Engineer: The target is a tetratricopeptide repeat protein from unclassified Rotaria, possibly a single domain of it.

Target sequence: MLPERYPNQVIAYSNIGNVHRFMGDYKMALTFHQKALNIQKNVQCNPLEYATTYTNLGETYQEMQNYSTALTYFQKGLQIREKKLPKIILT

Starting minibinder: MSKVKISKKKMKKIAKEVAKQMAKQIKEMGLDDDAIDAGLDSMAEVLEELLKYADDDDDDDEDDEEEDEELKKESREAFLEAVEKVKKQ

Backbone model:
């Protein structure tokens, strides 16, 4: 079944996104992190993978000096990691 | 379109940074064997991506197969070392 392979693809896209971030190619970094996020939104996945993808997006926007967008993504990642604050369920 | 060209030395550095980030990510996921296996597979894809940006000047006529194998081995070792480090934290 395809869902079993989607988590591996998310990890791969996240790592490729980080390759491009470390090279300073922020457009490609965003492209790959967005690909990871799109898969996660289309298939139910491990909640910590959501948090990591949001953190990766936040770091990329932060390095691009887009601080308002970076903050939004960092807040999404933090909300997932806290566990004890599921007031707004990941919908 | 601005394209980055990187040396093999810089490829190794980037691969090590990615390995460290992935090990921290896998620790948050519970250090599951499936996640570690996905990480190893992804390190191969990381290197494949980096090789697209290889600097042609230094390796024009040389057989790069030995250097590619060394890079792969070094990158896998960096990832596994990073995983072992996060296990002890």
């Amino acid at each position: 079944m395809l869902p079993e392979r989607y988590p591996n693809q998310v990890i791969a896209y996240s790592n490729i996104g980080n390759v491009h971030r470390f090279m300073g190619d922020y457009k490609m970094a965003l492209t790959f992190h967005q690909k990871a996020l799109n898969i996660q939104k289309n298939v139910q996945c491990n909640p910590l993978e959501y948090a990591t993808t949001y953190t990766n997006l936040g770091e990329t926007y932060q390095e691009m000096q887009n601080y308002s967008t970076a903050l939004t993504y960092f807040q999404k990642g933090l909300q997932i990691r806290e566990k004890k604050l599921p007031k707004i369920i990941l919908t | 379109m601005s394209k980055v060209k990187i040396s093999k030395k810089k490829m190794k550095k980037i691969a090590k940074e990615v390995a460290k980030q992935m090990a921290k990510q896998i620790k948050e996921m519970g250090l599951d064997d499936d996640a570690i296996d996905a990480g190893l597979d992804s390190m191969a894809e990381v290197l494949e991506e980096l090789l697209k940006y290889a600097d042609d000047d230094d390796d024009d006529d040389e057989d790069d197969e030995e250097e590619d194998e060394e890079l792969k081995k070094e990158s896998r070792e960096a990832f596994l070392e990073a995983v072992e480090k996060v296990k002890k934290q």

Analyst: None of these binders has been made or assayed, so all structures and binding effects are predictions.

Engineer: The first design is E28D+A38S+E49R. Binder Glu28 forms a salt bridge with target Arg81, Ala38 rests against target Asn8, and Glu49 contacts target Ile16 and hydrogen-bonds to His20. What happens?

Analyst: It is predicted to bind worse than the start, which remains the incumbent. Asp28 keeps the bridge and adds target Leu48 and Thr52, and Ser38 hydrogen-bonds to Asn8. Arg49 loses His20, a plausible cost, though the substitutions aren't separated.

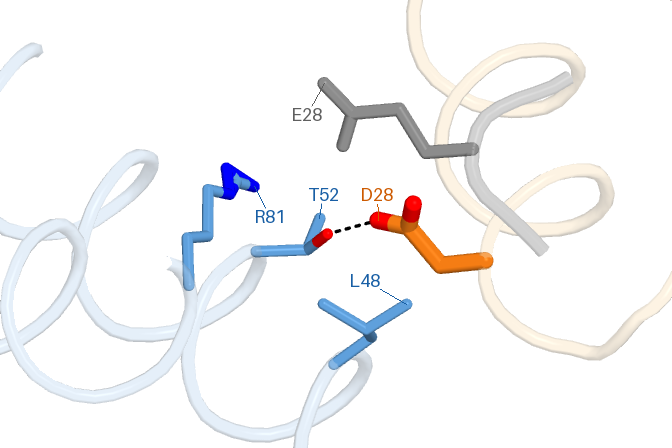
E28D beside target Leu48, Thr52 and Arg81, with the old side chain gray, the new one orange and target residues blue. Only one of the repeated predictions is pictured each time, with dashes for its possible hydrogen bonds; the text goes by what most predictions agree on, which may be fewer bonds.

Engineer: What about E17M+E28W? Binder Glu17 lies against target Phe22, and Glu28 pairs with Arg81.

Analyst: Computed binding is essentially unchanged, so the incumbent stays. Met17 still meets Phe22, while Trp28 gives up the bridge and only grazes target Asn46 and Leu48. The binder shifts, and new hydrogen bonds elsewhere may compensate.

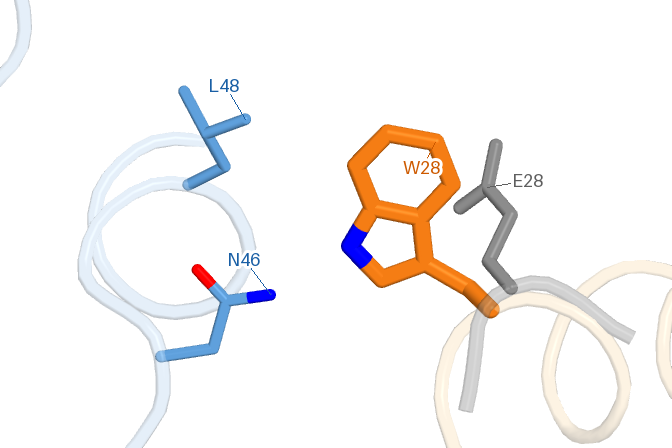
E28W near target Asn46 and Leu48, with the old binder overlaid on the new pose.

Engineer: And A38K+E49R, changing the binder's contacts with target Asn8 and with Ile16 and His20?

Analyst: That scores below the incumbent. Lys38 still touches Asn8, but Arg49 again keeps only Ile16. Arginine cannot accept a hydrogen bond from histidine as glutamate can, which may explain both results with it.

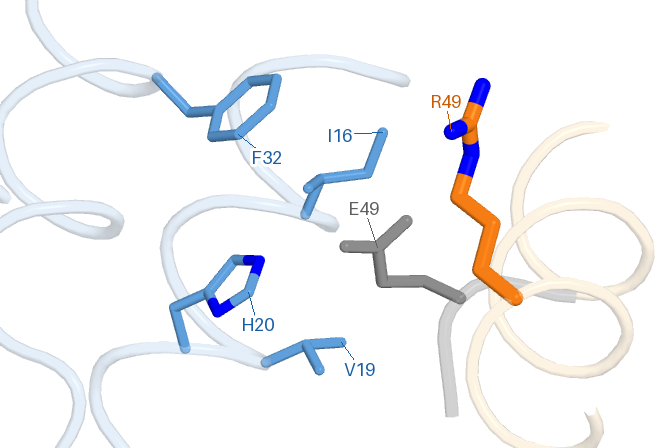
E49R with target Ile16, Val19, His20 and Phe32.

Engineer: Next is V18Y+E49R. Binder Val18 sits among target Asn15, Asn18, Val19 and Phe22, and Glu49 bonds to His20.

Analyst: It is predicted to bind far worse, and the binder cannot be placed reliably. The drop exceeds those of the other Arg49 designs, suggesting that tyrosine overfills valine's space.

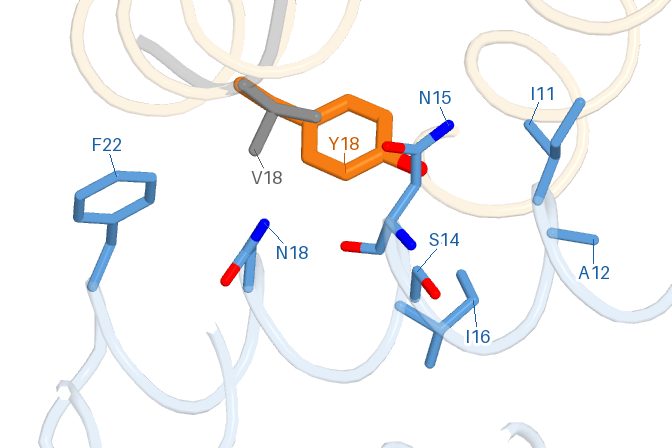
V18Y overlaid on the earlier pose, near target Asn15, Asn18 and Phe22.

Engineer: How does V4I+E28D fare? Binder Val4, in a loop, has no lasting target contact, and Glu28 has its bridge to Arg81.

Analyst: Computed binding goes up, making this the incumbent. Ile4 reaches target Asp25. The shorter Asp28 retains Arg81, touches Leu48 and hydrogen-bonds to Thr52. Either could contribute. Asp28 made the same contacts in the first design, so that loss probably came from its companions.

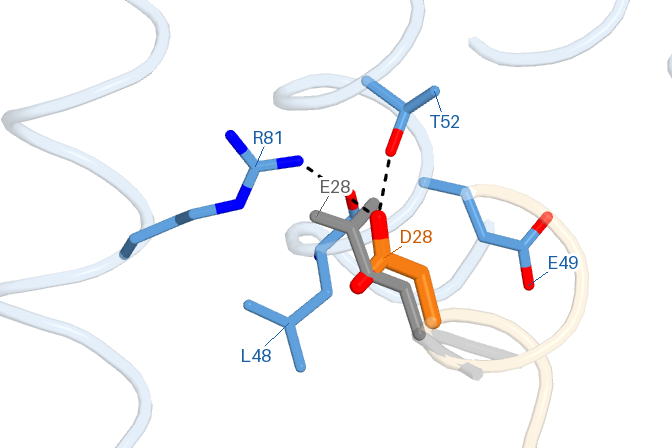
E28D with target Leu48, Thr52 and Arg81, the old binder overlaid on the new pose.

Engineer: Now M22N. Methionine, in the binder's first helix, lies against target Ile11 and Asn15.

Analyst: This single substitution is predicted to be advantageous and is carried forward. Asn22 hydrogen-bonds to Asn15, and binder Gln25 leaves target Thr52 and bonds to Asn15 too. The target's amide seems better served by polar partners than by methionine.

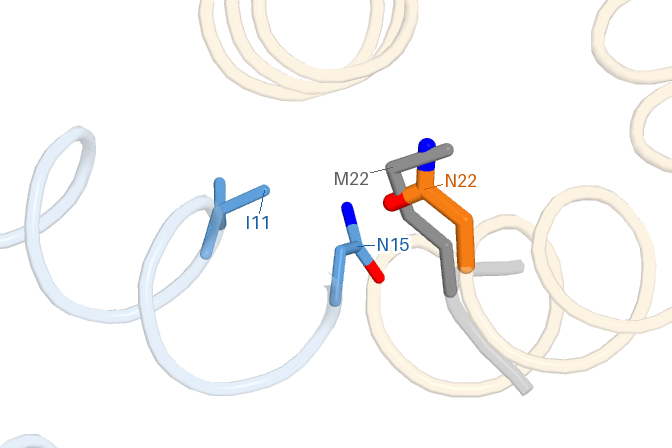
M22N beside target Ile11 and Asn15.

Engineer: What of Q25Y+E49N? Binder Gln25 touches target Ile11 and hydrogen-bonds to Ser14 and Asn15, while Glu49 holds His20.

Analyst: The pair is predicted to be damaging. Tyr25 contacts target Val10, Ile11 and Thr52 and bonds to target Gln40 and Glu49, but abandons Ser14 and Asn15. Binder Asn49 only skims the His20 area. The new contacts apparently don't repay the lost bonds.

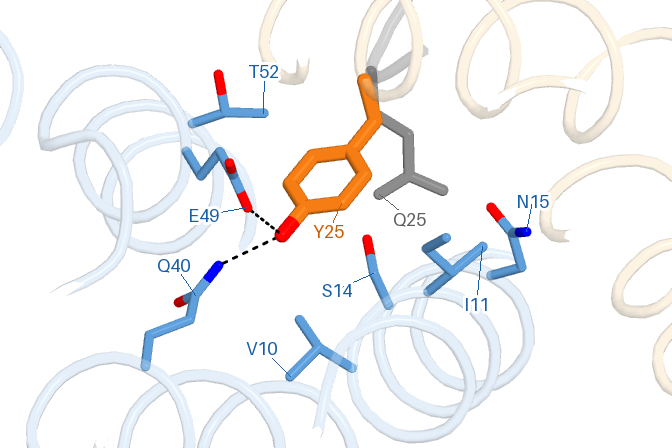
Q25Y among target Val10, Ile11, Ser14, Asn15, Gln40, Glu49 and Thr52.

Engineer: Take M1S+A38I. Binder Met1 has no stable contact, and Ala38 now just brushes target Asn8 and Ile11.

Analyst: It scores level with the incumbent and isn't kept. Ser1 stays unengaged, and Ile38 sits more fully against Asn8 and Ile11, to no evident benefit.

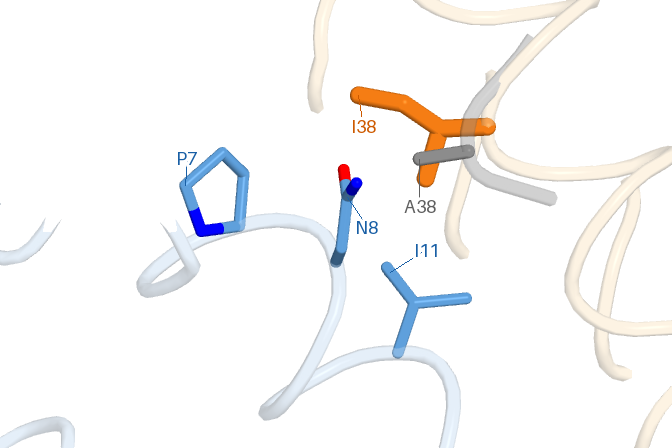
A38I near target Pro7, Asn8 and Ile11.

Engineer: And I14L+G39A? Binder Ile14 rests on target Phe22 and Met23, and Gly39 lightly touches Ile11.

Analyst: Computed binding goes down sharply, with no dependable placement left. Leucine branches differently and may fit poorly, or alanine's methyl may crowd Ile11. These modest changes can't be judged apart.

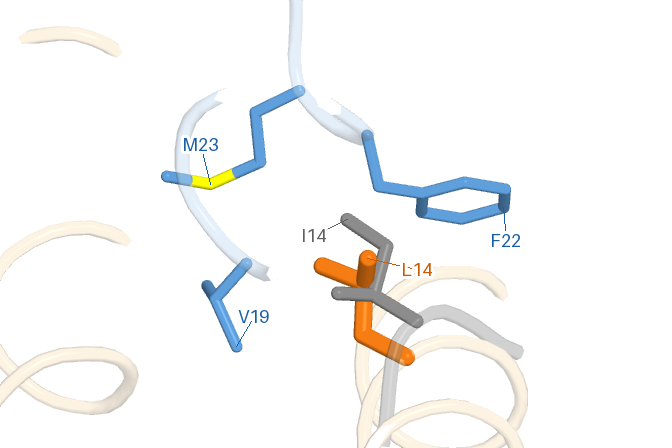
I14L with target Val19, Phe22 and Met23.

Engineer: Then V18F+M29H. Binder Val18 is nestled by target Asn15, Asn18, Val19 and Phe22, and Met29 meets target Ile11 and Glu49.

Analyst: This scores far below the incumbent, and the binding arrangement is again uncertain. As with tyrosine, a ring at 18 is probably too bulky, although His29 may share the blame.

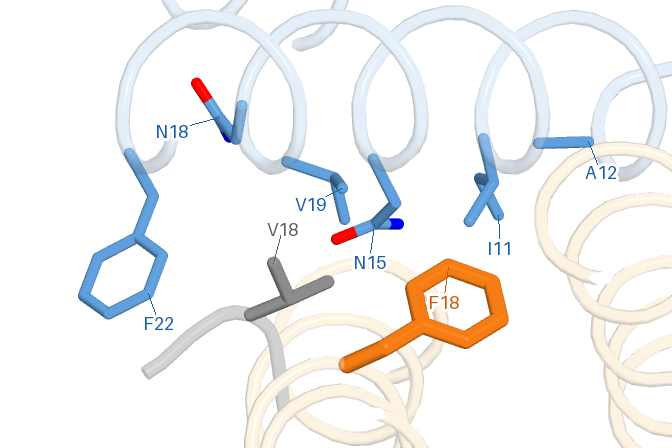
V18F among target Asn15, Asn18, Val19 and Phe22.

Engineer: Consider Q21W+N22H+S42A. Binder Gln21 touches target Phe22, while Asn22 and Ser42 hydrogen-bond to target Asn15.

Analyst: It is predicted to bind much worse. The binder shifts: Trp21 spreads over target Asn15, Asn18 and Phe22, His22 bonds to Asn8 instead, and Ala42 merely touches Asn8. Binder Ile14 and Glu17 lose Phe22. Dismantling the bonds to Asn15 while adding bulk is a likely cause.

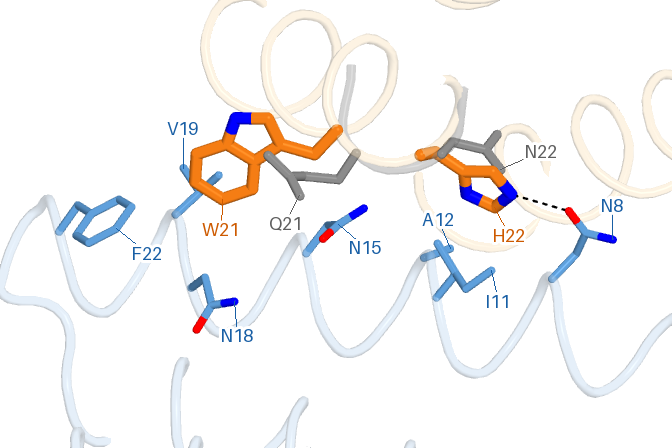
N22H and Q21W near target Asn8, Asn15, Asn18 and Phe22, the old binder overlaid on the new pose.

Engineer: What about A38I+E45V? Binder Ala38 hardly reaches target Asn8 and Ile11, and Glu45 hardly reaches Ala12 and Ile16.

Analyst: Both are predicted to be tolerated, without displacing the incumbent. Ile38 covers target Pro7, Asn8 and Ile11, and Val45 settles against Ile16. More contact evidently doesn't guarantee a gain.

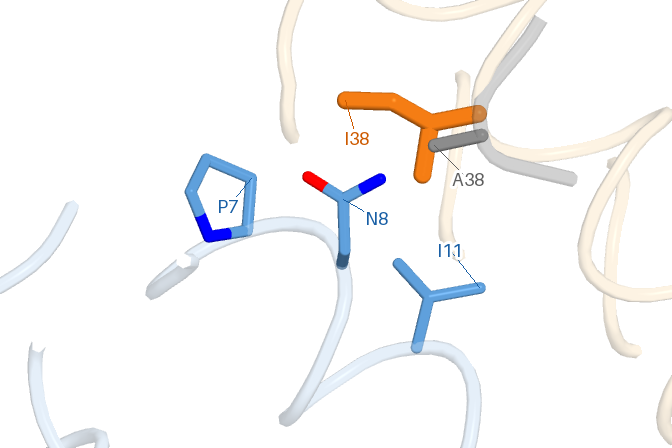
A38I beside target Pro7, Asn8 and Ile11.

Engineer: And E17Q+A38M, where binder Glu17 leans on target Phe22 and Ala38 skims Asn8 and Ile11?

Analyst: Computed binding holds steady, and neither is adopted. Gln17 keeps Phe22, and Met38 lies against Asn8 and Ile11. Position 17 doesn't appear to need its charge.

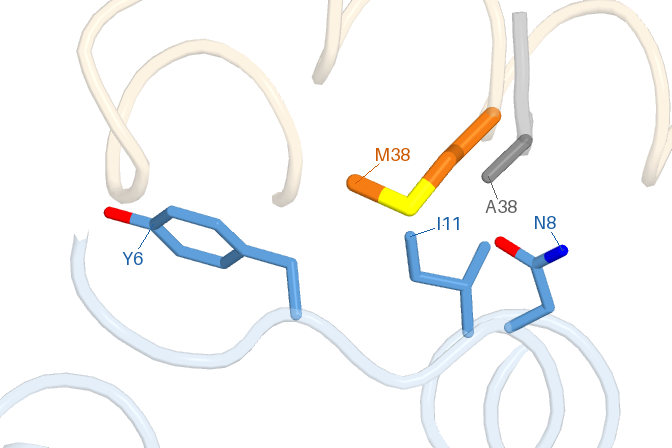
A38M with target Tyr6, Asn8 and Ile11.

Engineer: Next comes I4Q+E17D+E45D. Binder Ile4 touches target Asp25, Glu17 touches Phe22, and Glu45 grazes Ala12 and Ile16.

Analyst: It scores about the same, leaving the incumbent in place. Gln4 moves to target Met23 and hydrogen-bonds to its backbone, perhaps an even trade. Both aspartates roughly reproduce the glutamates' contacts.

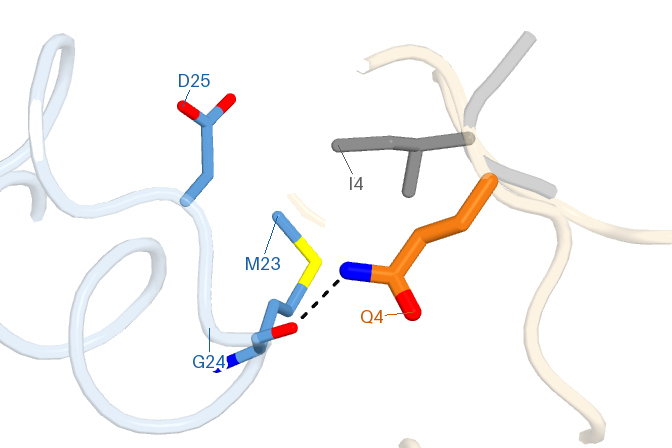
I4Q near target Met23, Gly24 and Asp25.

Engineer: How about I6V+N22A+D28T? Binder Ile6 contacts target Met23, Asn22 bonds to Asn15, and Asp28 bonds to Thr52.

Analyst: The combination is predicted to bind worse. Val6 keeps Met23, but Ala22 cannot bond to Asn15, binder Gln25 loses that bond too, and Thr28 lets go of Thr52. The missing hydrogen bonds are the likeliest explanation.

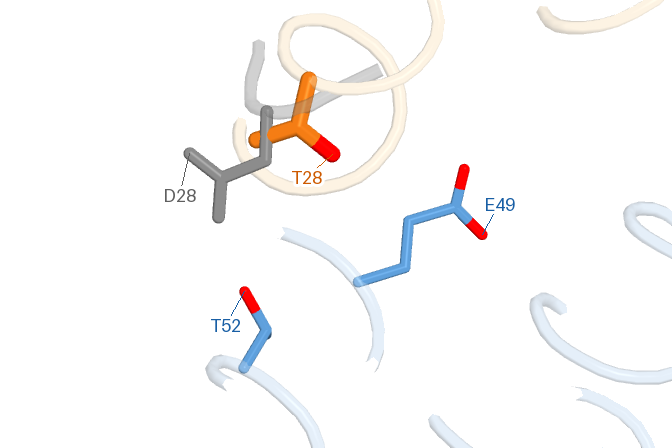
D28T with target Glu49 and Thr52.

Engineer: Now V18L+D34Q+E49D. Binder Val18 fits among target Asn15, Asn18, Val19 and Phe22, Asp34 brushes Pro3, and Glu49 contacts Ile16 and His20.

Analyst: That is predicted to be severely damaging. Leu18 retains only Asn15 and Val19, neither Gln34 nor Asp49 holds a contact, and binder Ile14 loses target Met23. Leucine may be too large and aspartate too short to reach His20.

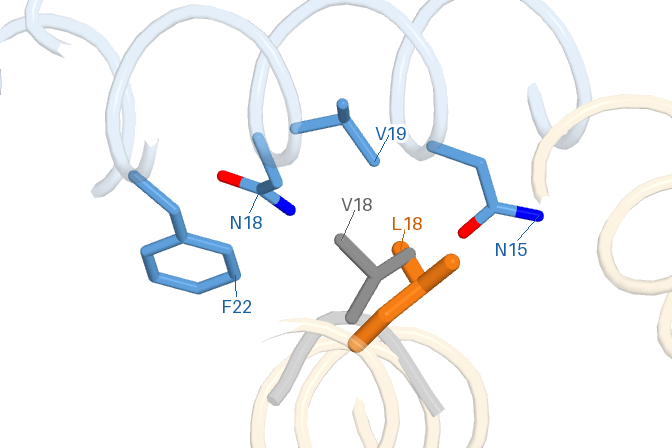
V18L among target Asn15, Asn18, Val19 and Phe22.

Engineer: And M1S+Q21E+E45V? Binder Met1 is unengaged, Gln21 lies on target Phe22, and Glu45 skims Ala12 and Ile16.

Analyst: It scores above the incumbent and replaces it. Ser1 remains free, Val45 meets Ile16, and Glu21 keeps Phe22. Ser1 and Val45 each appeared in neutral designs, which hints at Glu21 without isolating it. Yet Glu21 sits near the like charge of target Glu59, so the contacts don't readily explain the gain.

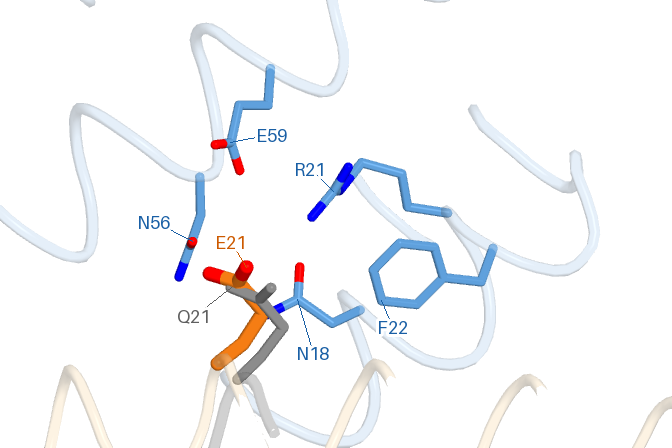
Q21E with target Asn18, Arg21, Phe22, Asn56 and Glu59.

Engineer: Which design is best overall?

Analyst: That last one, carrying M1S+V4I+Q21E+M22N+D28E's reverse, E28D, along with E45V. It is predicted to bind far better than the start, with a confidently modelled interface.

Final sequence: SSKIKISKKKMKKIAKEVAKENAKQIKDMGLDDDAIDAGLDSMAVVLEELLKYADDDDDDDEDDEEEDEELKKESREAFLEAVEKVKKQ

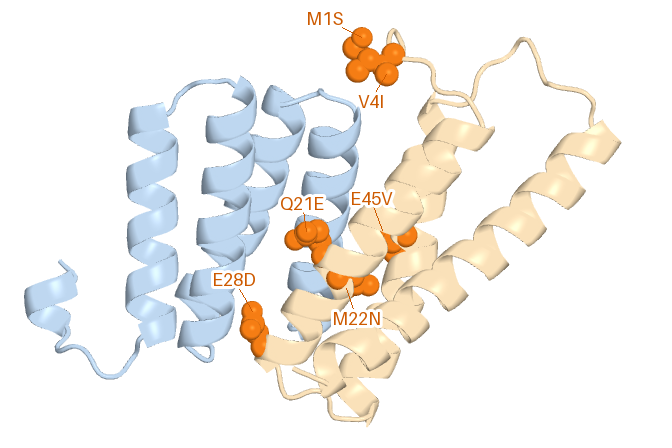
The final complex, with the target pale blue, the binder pale orange and side chains that differ from the start as orange spheres.

Engineer: So what does this target want from a binder?

Analyst: The predictions favor polar partners around target Asn15: binder Asn22, Gln25 and Ser42. Asn22 has the cleanest evidence, being the only substitution made alone. They also favor a compact valine at 18 within nonpolar packing, where binder Ile6, Ile14, Val46, Leu50 and Tyr53 cover target Val19, Phe22 and Met23. Binder position 49 suits a glutamate, long enough to bond to target His20, and 28 suits an aspartate that joins target Thr52 and Arg81.

Binder positions 1, 4, 17, 38 and 45 look permissive, and enlarging 38 brings no computed gain. The changes to avoid are larger side chains at 18, replacing Glu49 and removing hydrogen bonds to Asn15, with caution also due at Ile14 and Gly39. Those warnings all rest on combined substitutions, so the share of each remains an inference.